# Shaping a minibinder against DivK

The target is the polar-differentiation response regulator DivK from Herbaspirillum, possibly a single domain of it.

Target sequence: MDSLPARSGGAGKEDENVASKGKDKTVLVVEDHEDSRELLCEILEHSGLSVIAAANGIEAIERMQSQVPSVVLTDMSMPRMDGIELARYIKSHDRYGHIPVALISANLPAASAHFPEISAFLLKPCSVDHLLSTVAQLLR

Starting binder: PDEEKVEEVLDYLSKGKDEEFLIKYKDDPLYRRIFRILKSGMEYISLPYLLKEKDLIIFVVLKRINR

The two are predicted to dock like this:
């Protein structure tokens, strides 16, 4: 009896509290291609989520300083700072380490690779339902 | 209006007639912009699922082209 029943439940207690009070869960979308980035944002916004966007990992960090997201969706392949490097920054940070990170990639990671910083993996292309269900799961 | 245009582009894509589309609409910037948006979206959402969620995709594309 230590917490409210989680609606969609985030990974941490702070995510559950935000979901219960504000209803506004914020997803940070990190994708360097403008058309792809905007499509993802519109799909997520249409489903009722609040979305902020960044074109690369450095901009993502800047966005997080202004508004702390509940989930980060990042593309794997990005110039300068790839999605794994971004996830490592987030997980190592005192303020952001609780934020789940989903990695979107055209390729499966090597079987020998371990990415404890990644909370979910999305193989693209995928279905709208799979994209939305993954985000919803991470927002629990 | 523009909704029907998005649907038409989706139809060309569903039939694999990309080249035929680009020839037919080579001078129509709206049709070509719709095509570019949908092709970019296919990077993330596979074409069978774009077609399954057609009403959502049309809405998203219309919102994108109207800025």
């Amino acid at each position: 009896m230590d917490s409210l029943p989680a609606r969609s439940g985030g990974a941490g207690k702070e995510d559950e509290n935000v979901a219960s009070k504000g209803k506004d869960k914020t997803v940070l979308v990190v994708e360097d291609h403008e058309d792809s980035r905007e499509l993802l944002c519109e799909i997520l916004e249409h489903s009722g989520l609040s979305v902020i966007a960044a074109a690369n990992g450095i901009e993502a960090i800047e966005r997080m300083q202004s508004q702390v997201p509940s989930v980060v969706l990042t593309d794997m392949s990005m110039p300068r700072m790839d999605g794994i490097e971004l996830a490592r920054y987030i997980k190592s940070h005192d303020r952001y380490g609780h934020i789940p990170v989903a990695l979107i990639s055209a390729n499966l990671p090597a079987a020998s690779a371990h990415f404890p910083e990644i909370s979910a993996f999305l193989l693209k292309p995928c279905s709208v339902d799979h994209l939305l269900s993954t985000v919803a799961q991470l927002l629990r | 209006p523009d909704e029907e245009k998005v649907e038409e582009v989706l139809d060309y894509l569903s039939k694999g007639k990309d080249e035929e589309f680009l020839i037919k609409y080579k001078d129509d910037p709206l049709y070509r912009r719709i095509f570019r948006i949908l092709k970019s979206g296919m990077e993330y959402i596979s074409l069978p699922y774009l077609l399954k969620e057609k009403d959502l995709i049309i809405f998203v594309v219309l919102k994108r082209i109207n800025r």

Every structure and outcome here comes from computational prediction, and nothing has been measured.

## Helix 4 and the end of helix 3

Problem: What happens when the binder's helix 4 takes L56A and R64K together?

Solution: The candidate comes out behind the starting design in the prediction. Originally, L56 rests against target H46, while R64 forms salt bridges with target D35 and E38. Alanine has less reach than leucine, and lysine keeps the charge but lacks arginine's broad hydrogen-bonding tip. Either could matter, but the candidate has no reliable placement that would show which.

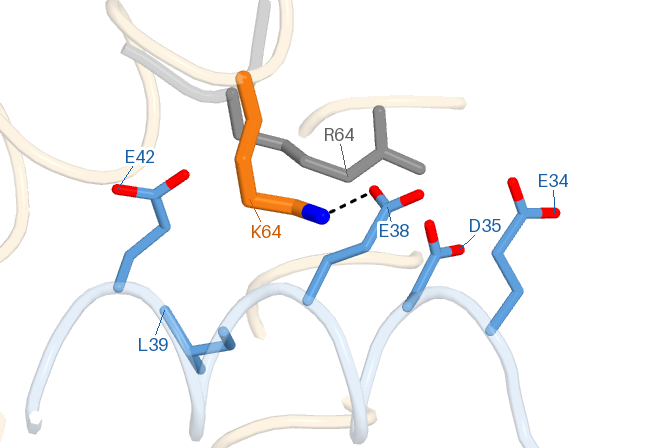
R64K near target E34, D35, E38, L39 and E42, with the old side chain gray, the new one orange and target residues blue. Only one of the repeated predictions is pictured each time, with dashes for its possible hydrogen bonds; the description keeps to bonds found in a majority of the models.

Problem: How does Y44I, which trades an aromatic ring for a branched hydrocarbon in binder helix 3, fare?

Solution: The predicted effect is strongly positive, and this becomes the running best. Tyrosine hydrogen-bonds to target E31 and also contacts target S36, L40, I104 and K124. Isoleucine keeps only S36 and L40 among these, plus the backbone hydrogen bond to target C126. Elsewhere, binder R67 gains a salt bridge to target E38. The smaller footprint does not itself explain the gain, but burying tyrosine's hydroxyl may cost more than its hydrogen bond repays.

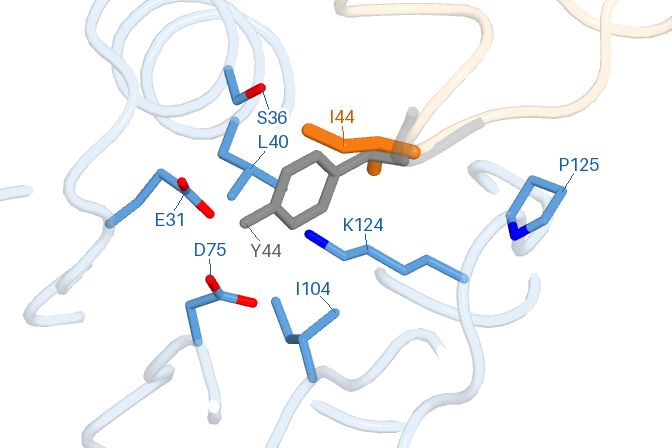
Y44I among target E31, S36, L40, I104 and K124.

Problem: What if K63Y and R64F replace two positive charges on binder helix 4 with rings?

Solution: This pair lands behind the running best in the prediction. Y63 still touches target E42 but gives up lysine's salt bridges to target E42 and E45. F64 lies against target E38 and L39, without arginine's bridges to target D35 and E38. Losing so much charge pairing along an acidic surface plausibly hurts, though neither mutation is tested alone.

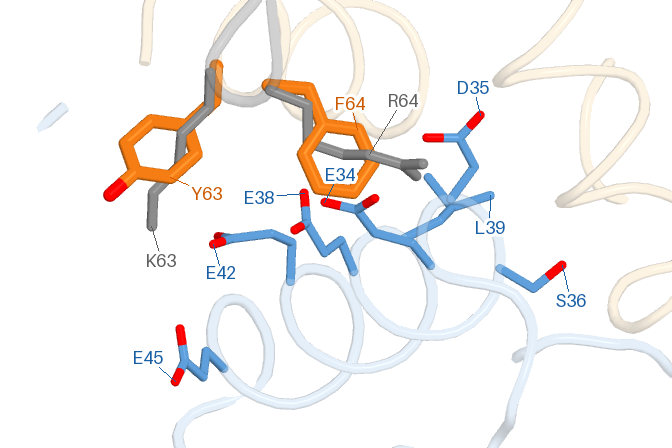
K63Y and R64F beside target D35, E38, L39, E42 and E45.

## The connecting loop and its flanking helices

Problem: How does the binder respond to I45M in the loop, together with R64P in helix 4?

Solution: The predicted effect is strongly negative. In the running best, I45 nestles against target I43 and V128, and R64 pairs with target D35 and E38. The candidate finds no dependable binding position. Proline removes the charge and may disrupt the helix, while flexible methionine may fit less snugly than isoleucine.

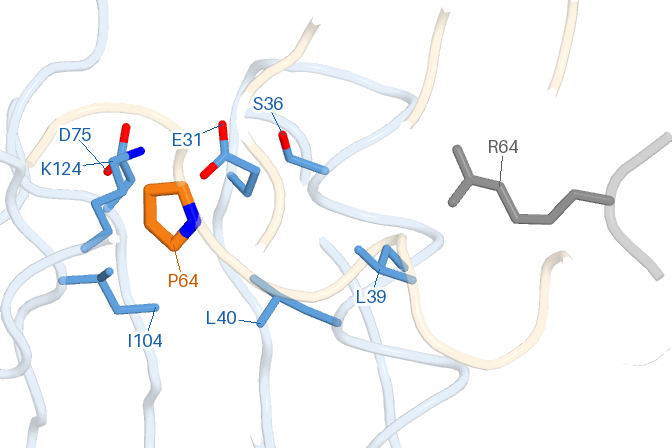
The R64P variant laid onto the earlier design's pose, with target residues including S36, L39 and L40.

Problem: What comes of P29K in binder helix 3 combined with Y49D in helix 4?

Solution: In the prediction, the candidate falls far behind. P29 has no consistent partner on DivK, whereas Y49 leans on target V128. The new complex is too uncertain to read. Aspartate might be repelled by nearby target D129, but replacing the proline could also alter the binder's fold.

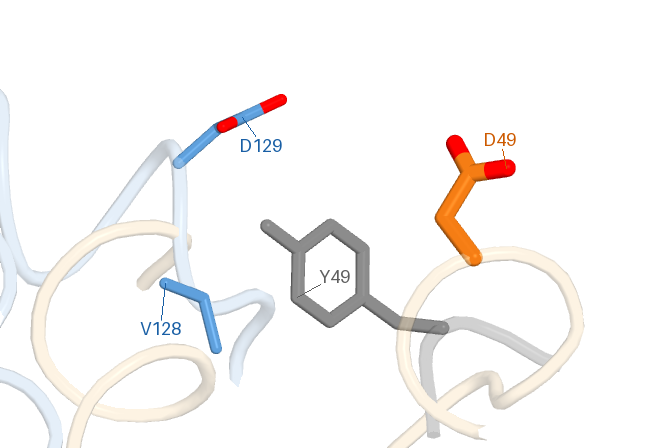
Y49D laid onto the earlier design's pose, beside target V128 and D129.

Problem: What does L56E, a new negative charge on binder helix 4, do alone?

Solution: It has a large negative predicted effect. Leucine sits against target H46, and with glutamate no trustworthy arrangement emerges. Together with the earlier candidate containing alanine here, this suggests that position 56 needs a substantial hydrophobic side chain.

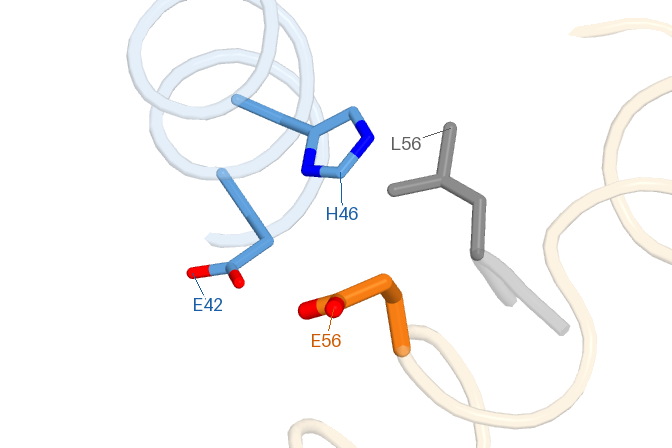
L56E near target E42 and H46.

Problem: Where does E43W, in binder helix 3, leave the design?

Solution: It comes out behind in the prediction. Glutamate makes a salt bridge with target K124, while tryptophan only grazes that lysine and target P125. The binder seems to surrender a charge pair without finding a surface that can bury the large ring.

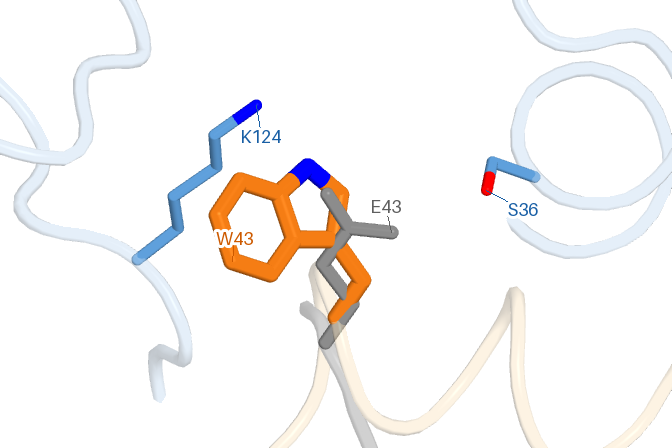
E43W alongside target S36 and K124.

Problem: How about tryptophan in the binder's loop, as I45W?

Solution: The candidate ends up far behind in the prediction. Isoleucine fits against the hydrophobic target residues I43 and V128, but the tryptophan version cannot be placed with confidence. Since both side chains are hydrophobic, size or shape is the likelier difficulty.

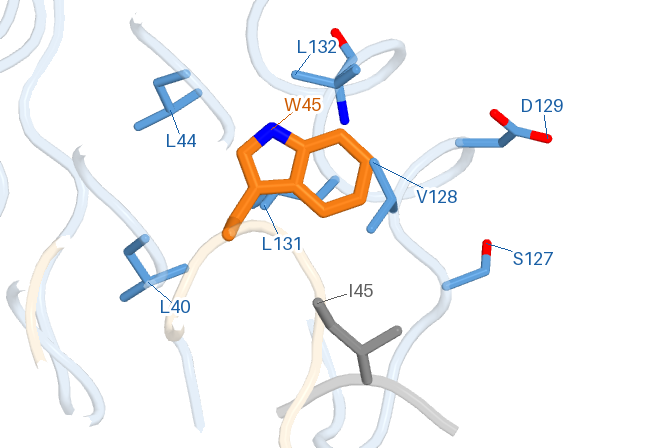
I45W laid onto the earlier design's pose, among target L40, L44, V128, L131 and L132.

Problem: What follows from I37F, which enlarges a hydrophobic residue in binder helix 3?

Solution: The predicted effect is sharply negative. I37 only brushes target D35, yet with phenylalanine the binder has no well-defined position on DivK. So faint a contact does not explain the result. The ring might disturb the binder's own packing or crowd the interface.

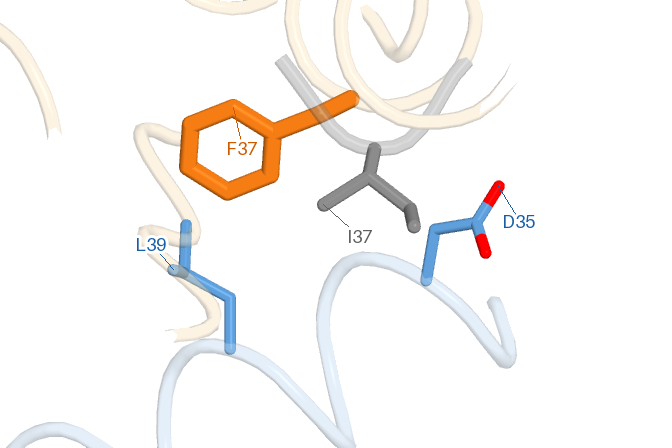
I37F laid onto the earlier design's pose, near target D35 and L39.

Problem: How do S46V in the binder's loop and R64K in helix 4 work together?

Solution: They put the candidate far behind in the prediction. S46 lightly touches target P125 and C126, and R64 bridges to target D35 and E38. No credible complex emerges after the change. Branched valine may constrain the loop, but R64K also appears in an earlier unsuccessful pair, so the blame cannot be assigned.

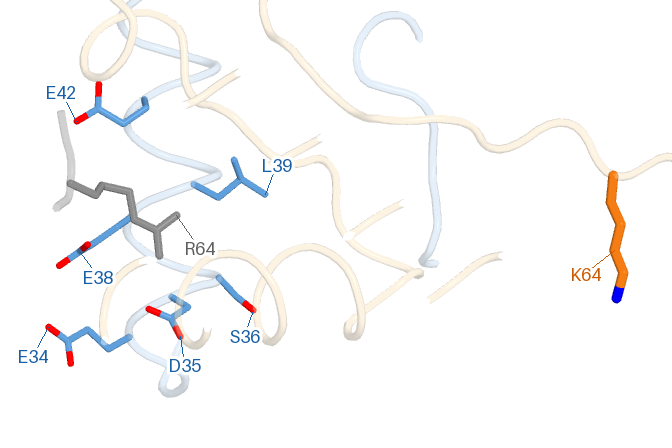
R64K laid onto the earlier design's pose, near target D35, E38, L39 and E42.

## Along DivK's acidic helix

Problem: What happens when Y49N and F59E swap two aromatic residues on binder helix 4 for polar ones?

Solution: The candidate comes out ahead in the prediction, and both mutations join Y44I in the running best. Where Y49 leans on target V128, N49 hydrogen-bonds to that residue's backbone and touches target S127. Where F59 merely skims target E42 and H46, E59 rests against the histidine and hydrogen-bonds to it. Binder E53 and L56 also pick up contact with target V128. Polar groups may suit these spots better than rings, although either mutation could account for the gain.

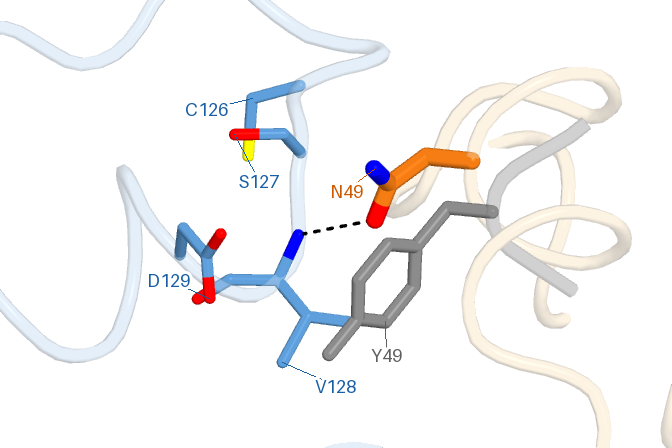
Y49N beside target C126, S127, V128 and D129.

Problem: Farther along binder helix 4, what is the effect of V60N with K63D?

Solution: The predicted effect is strongly negative. V60 contacts target E42, I43 and H46. Asparagine keeps only E42 of these, while adding a hydrogen bond to the backbone of target E38. D63 puts a negative charge beside target E42, where lysine offered a positive one, and the hydrogen bonds from binder N49 and E59 disappear. Lost hydrophobic contact and charge repulsion probably both contribute.

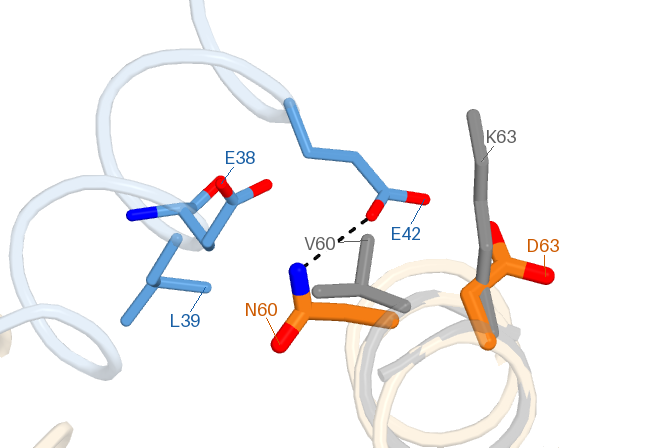
V60N and K63D near target E38, L39 and E42, with the old binder laid onto the new pose.

Problem: What do S40A in binder helix 3 and R64I in helix 4 produce?

Solution: This candidate moves far ahead in the prediction and becomes the running best. A40 loses serine's side-chain hydrogen bonds to target S36, but keeps its backbone bond and sits against target D35 and S36. I64 gives up the salt bridges to target D35 and E38, stays in touch with target E38 and E42, and adds target L39.

Exposed polar interactions compete with water, so exchanging them for close nonpolar contact may pay off. Alanine also favors helices more than serine does. The two contributions cannot be separated.

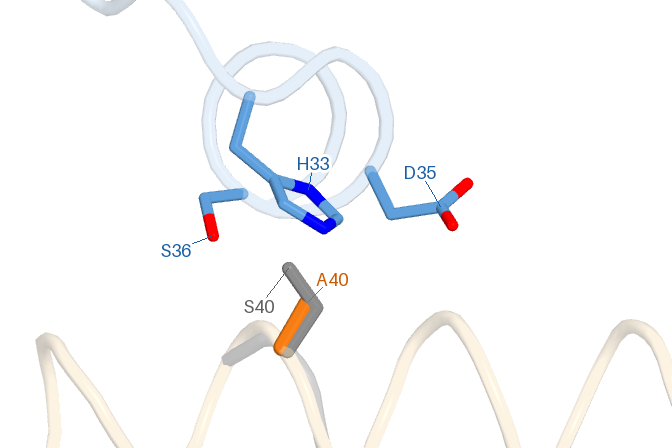
S40A next to target H33, D35 and S36.

## The pocket near target L40 and the edge near target D129

Problem: How does the binder fare with I44D in helix 3 and I64H in helix 4?

Solution: It drops far behind in the prediction. D44 preserves isoleucine's backbone bond to target C126 and gains a salt bridge to target K124, but also sits by the target's hydrophobic L40 and negative E31. H64 keeps target E38 while losing L39 and E42. Partly burying an acid near another acid may outweigh the new bridge, and the reduced contact at position 64 may add to the cost.

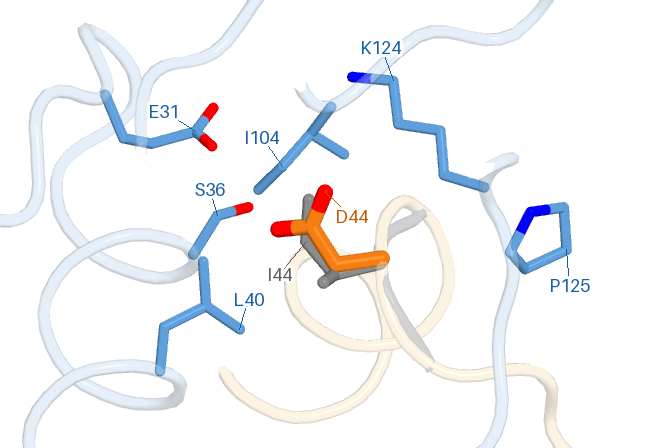
I44D among target E31, L40, I104 and K124.

Problem: What does K52R, an exchange of positive side chains on binder helix 4, bring?

Solution: The predicted effect is about neutral, and the running best stays. Lysine makes only glancing contact with target D129, and arginine finds no lasting partner. An opposite charge nearby does not guarantee a salt bridge.

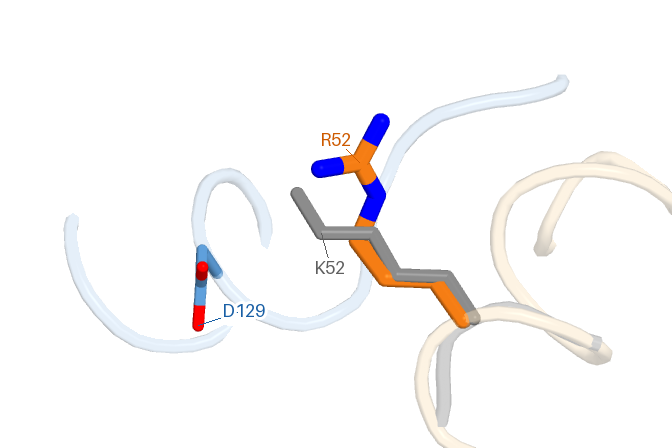
K52R near target D129.

Problem: And what if K52T removes that charge from the binder?

Solution: The candidate comes out roughly level in the prediction and is not kept. Threonine lacks even lysine's faint contact with target D129, though binder N49 regains its hydrogen bond to the backbone of target V128. Position 52 appears to contribute little to the interface.

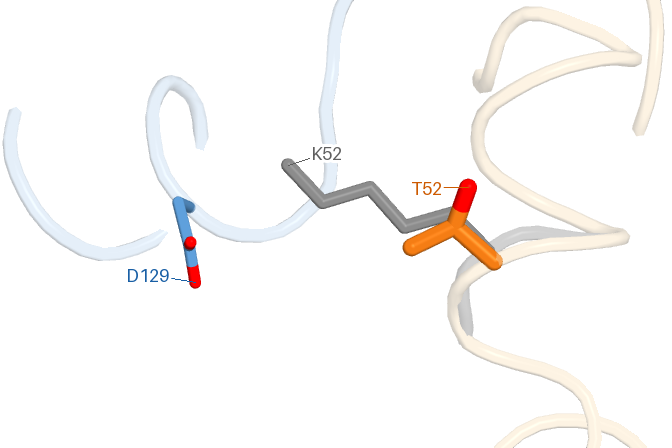
K52T near target D129.

Problem: What results from pairing G41I with I44F in binder helix 3?

Solution: The predicted effect is large and negative. G41 scarcely meets target S36 and L39, whereas I41 presses against that leucine. F44 keeps the backbone bond to target C126 and adds contact with target E31, S36, L40, D75, I104 and K124. These extra contacts do not explain the loss, though the added bulk could cause crowding.

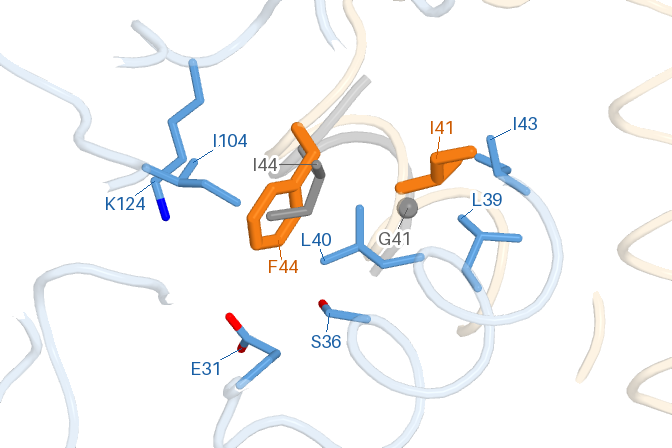
G41I and I44F among target E31, S36, L39, L40, I104 and K124.

Problem: How does the binder do with I44F alone?

Solution: It is about even with the running best in the prediction, so I44 stays. Phenylalanine reaches the same target residues as in the paired candidate, which points to G41I as the source of that loss, at least alongside F44. Glycine may leave room for the helices to approach closely. The result also fits the idea that the original tyrosine's hydroxyl matters more than its ring, although other binder positions have changed since that comparison.

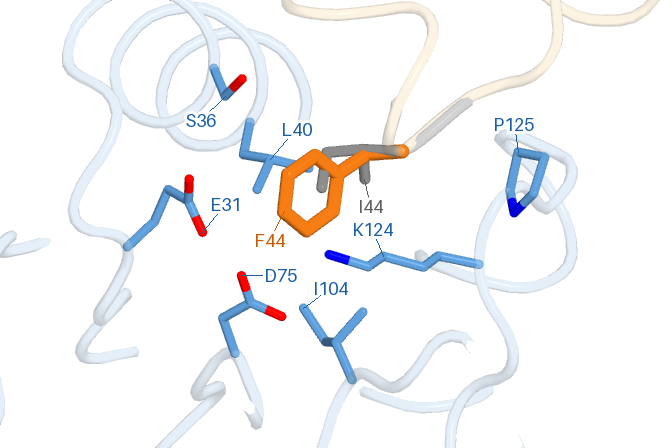
I44F surrounded by target E31, S36, L40, D75, I104 and K124.

Problem: What about I44W in binder helix 3 with V60Y in helix 4?

Solution: The pair comes out far behind in the prediction. W44 retains the backbone bond to target C126, hydrogen-bonds to target E31 and touches target L40 and I104. Y60 spreads beyond valine's partners, target E42 and I43, onto L39 and H46. Meanwhile, binder E59 loses target H46, and binder L56 loses target V128. The larger residues may push helix 4 out of place, but neither is isolated.

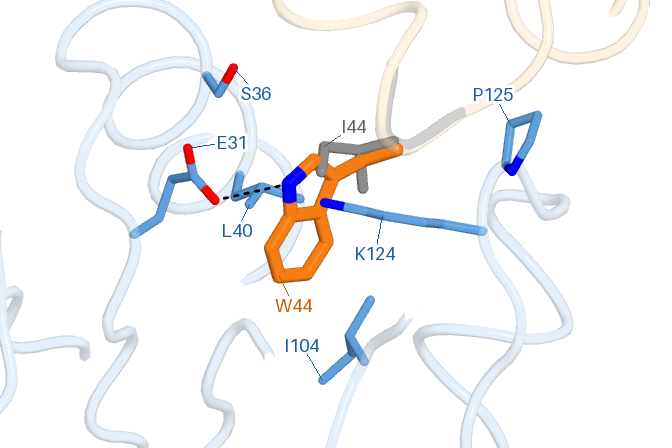
I44W among target E31, S36, L40, I104 and K124.

## The whole interface

The best design overall carries S40A, Y44I, Y49N, F59E and R64I. It comes out far ahead of the start in the prediction, with a confidently modelled interface.

Final binder: PDEEKVEEVLDYLSKGKDEEFLIKYKDDPLYRRIFRILKAGMEIISLPNLLKEKDLIIEVVLKIINR

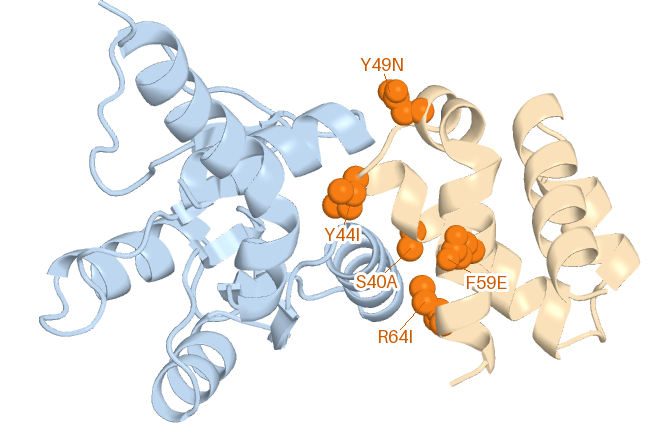
The final complex, with DivK pale blue, the binder pale orange and side chains that differ from the start as orange spheres.

The predictions favor a binder anchored by backbone hydrogen bonds from positions 44 and 46 to target C126, with modestly sized nonpolar side chains across the interface. Binder A40 meets target D35 and S36, I45 meets target C126 and V128, and L56 spans target H46 and V128. V60 and I64 cover the target helix around L39, E42 and I43. At position 44, isoleucine and phenylalanine do about equally well.

Around these contacts, the favored design is polar. Binder N49 lies against target S127, E59 hydrogen-bonds to target H46, and R36 and R67 form salt bridges with target D35 and E42, respectively. Binder position 43 does better with glutamate than tryptophan, while position 52 tolerates both replacements tried.

The predictions disfavor extra bulk at binder positions 37, 41 and 45, and a negative charge at 56. Paired mutations also argue, less directly, against aspartate at 44, 49 or 63, asparagine or tyrosine at 60, and proline in helix 4. Across these modelled complexes, a side chain's fit appears to matter more than how much of DivK it touches.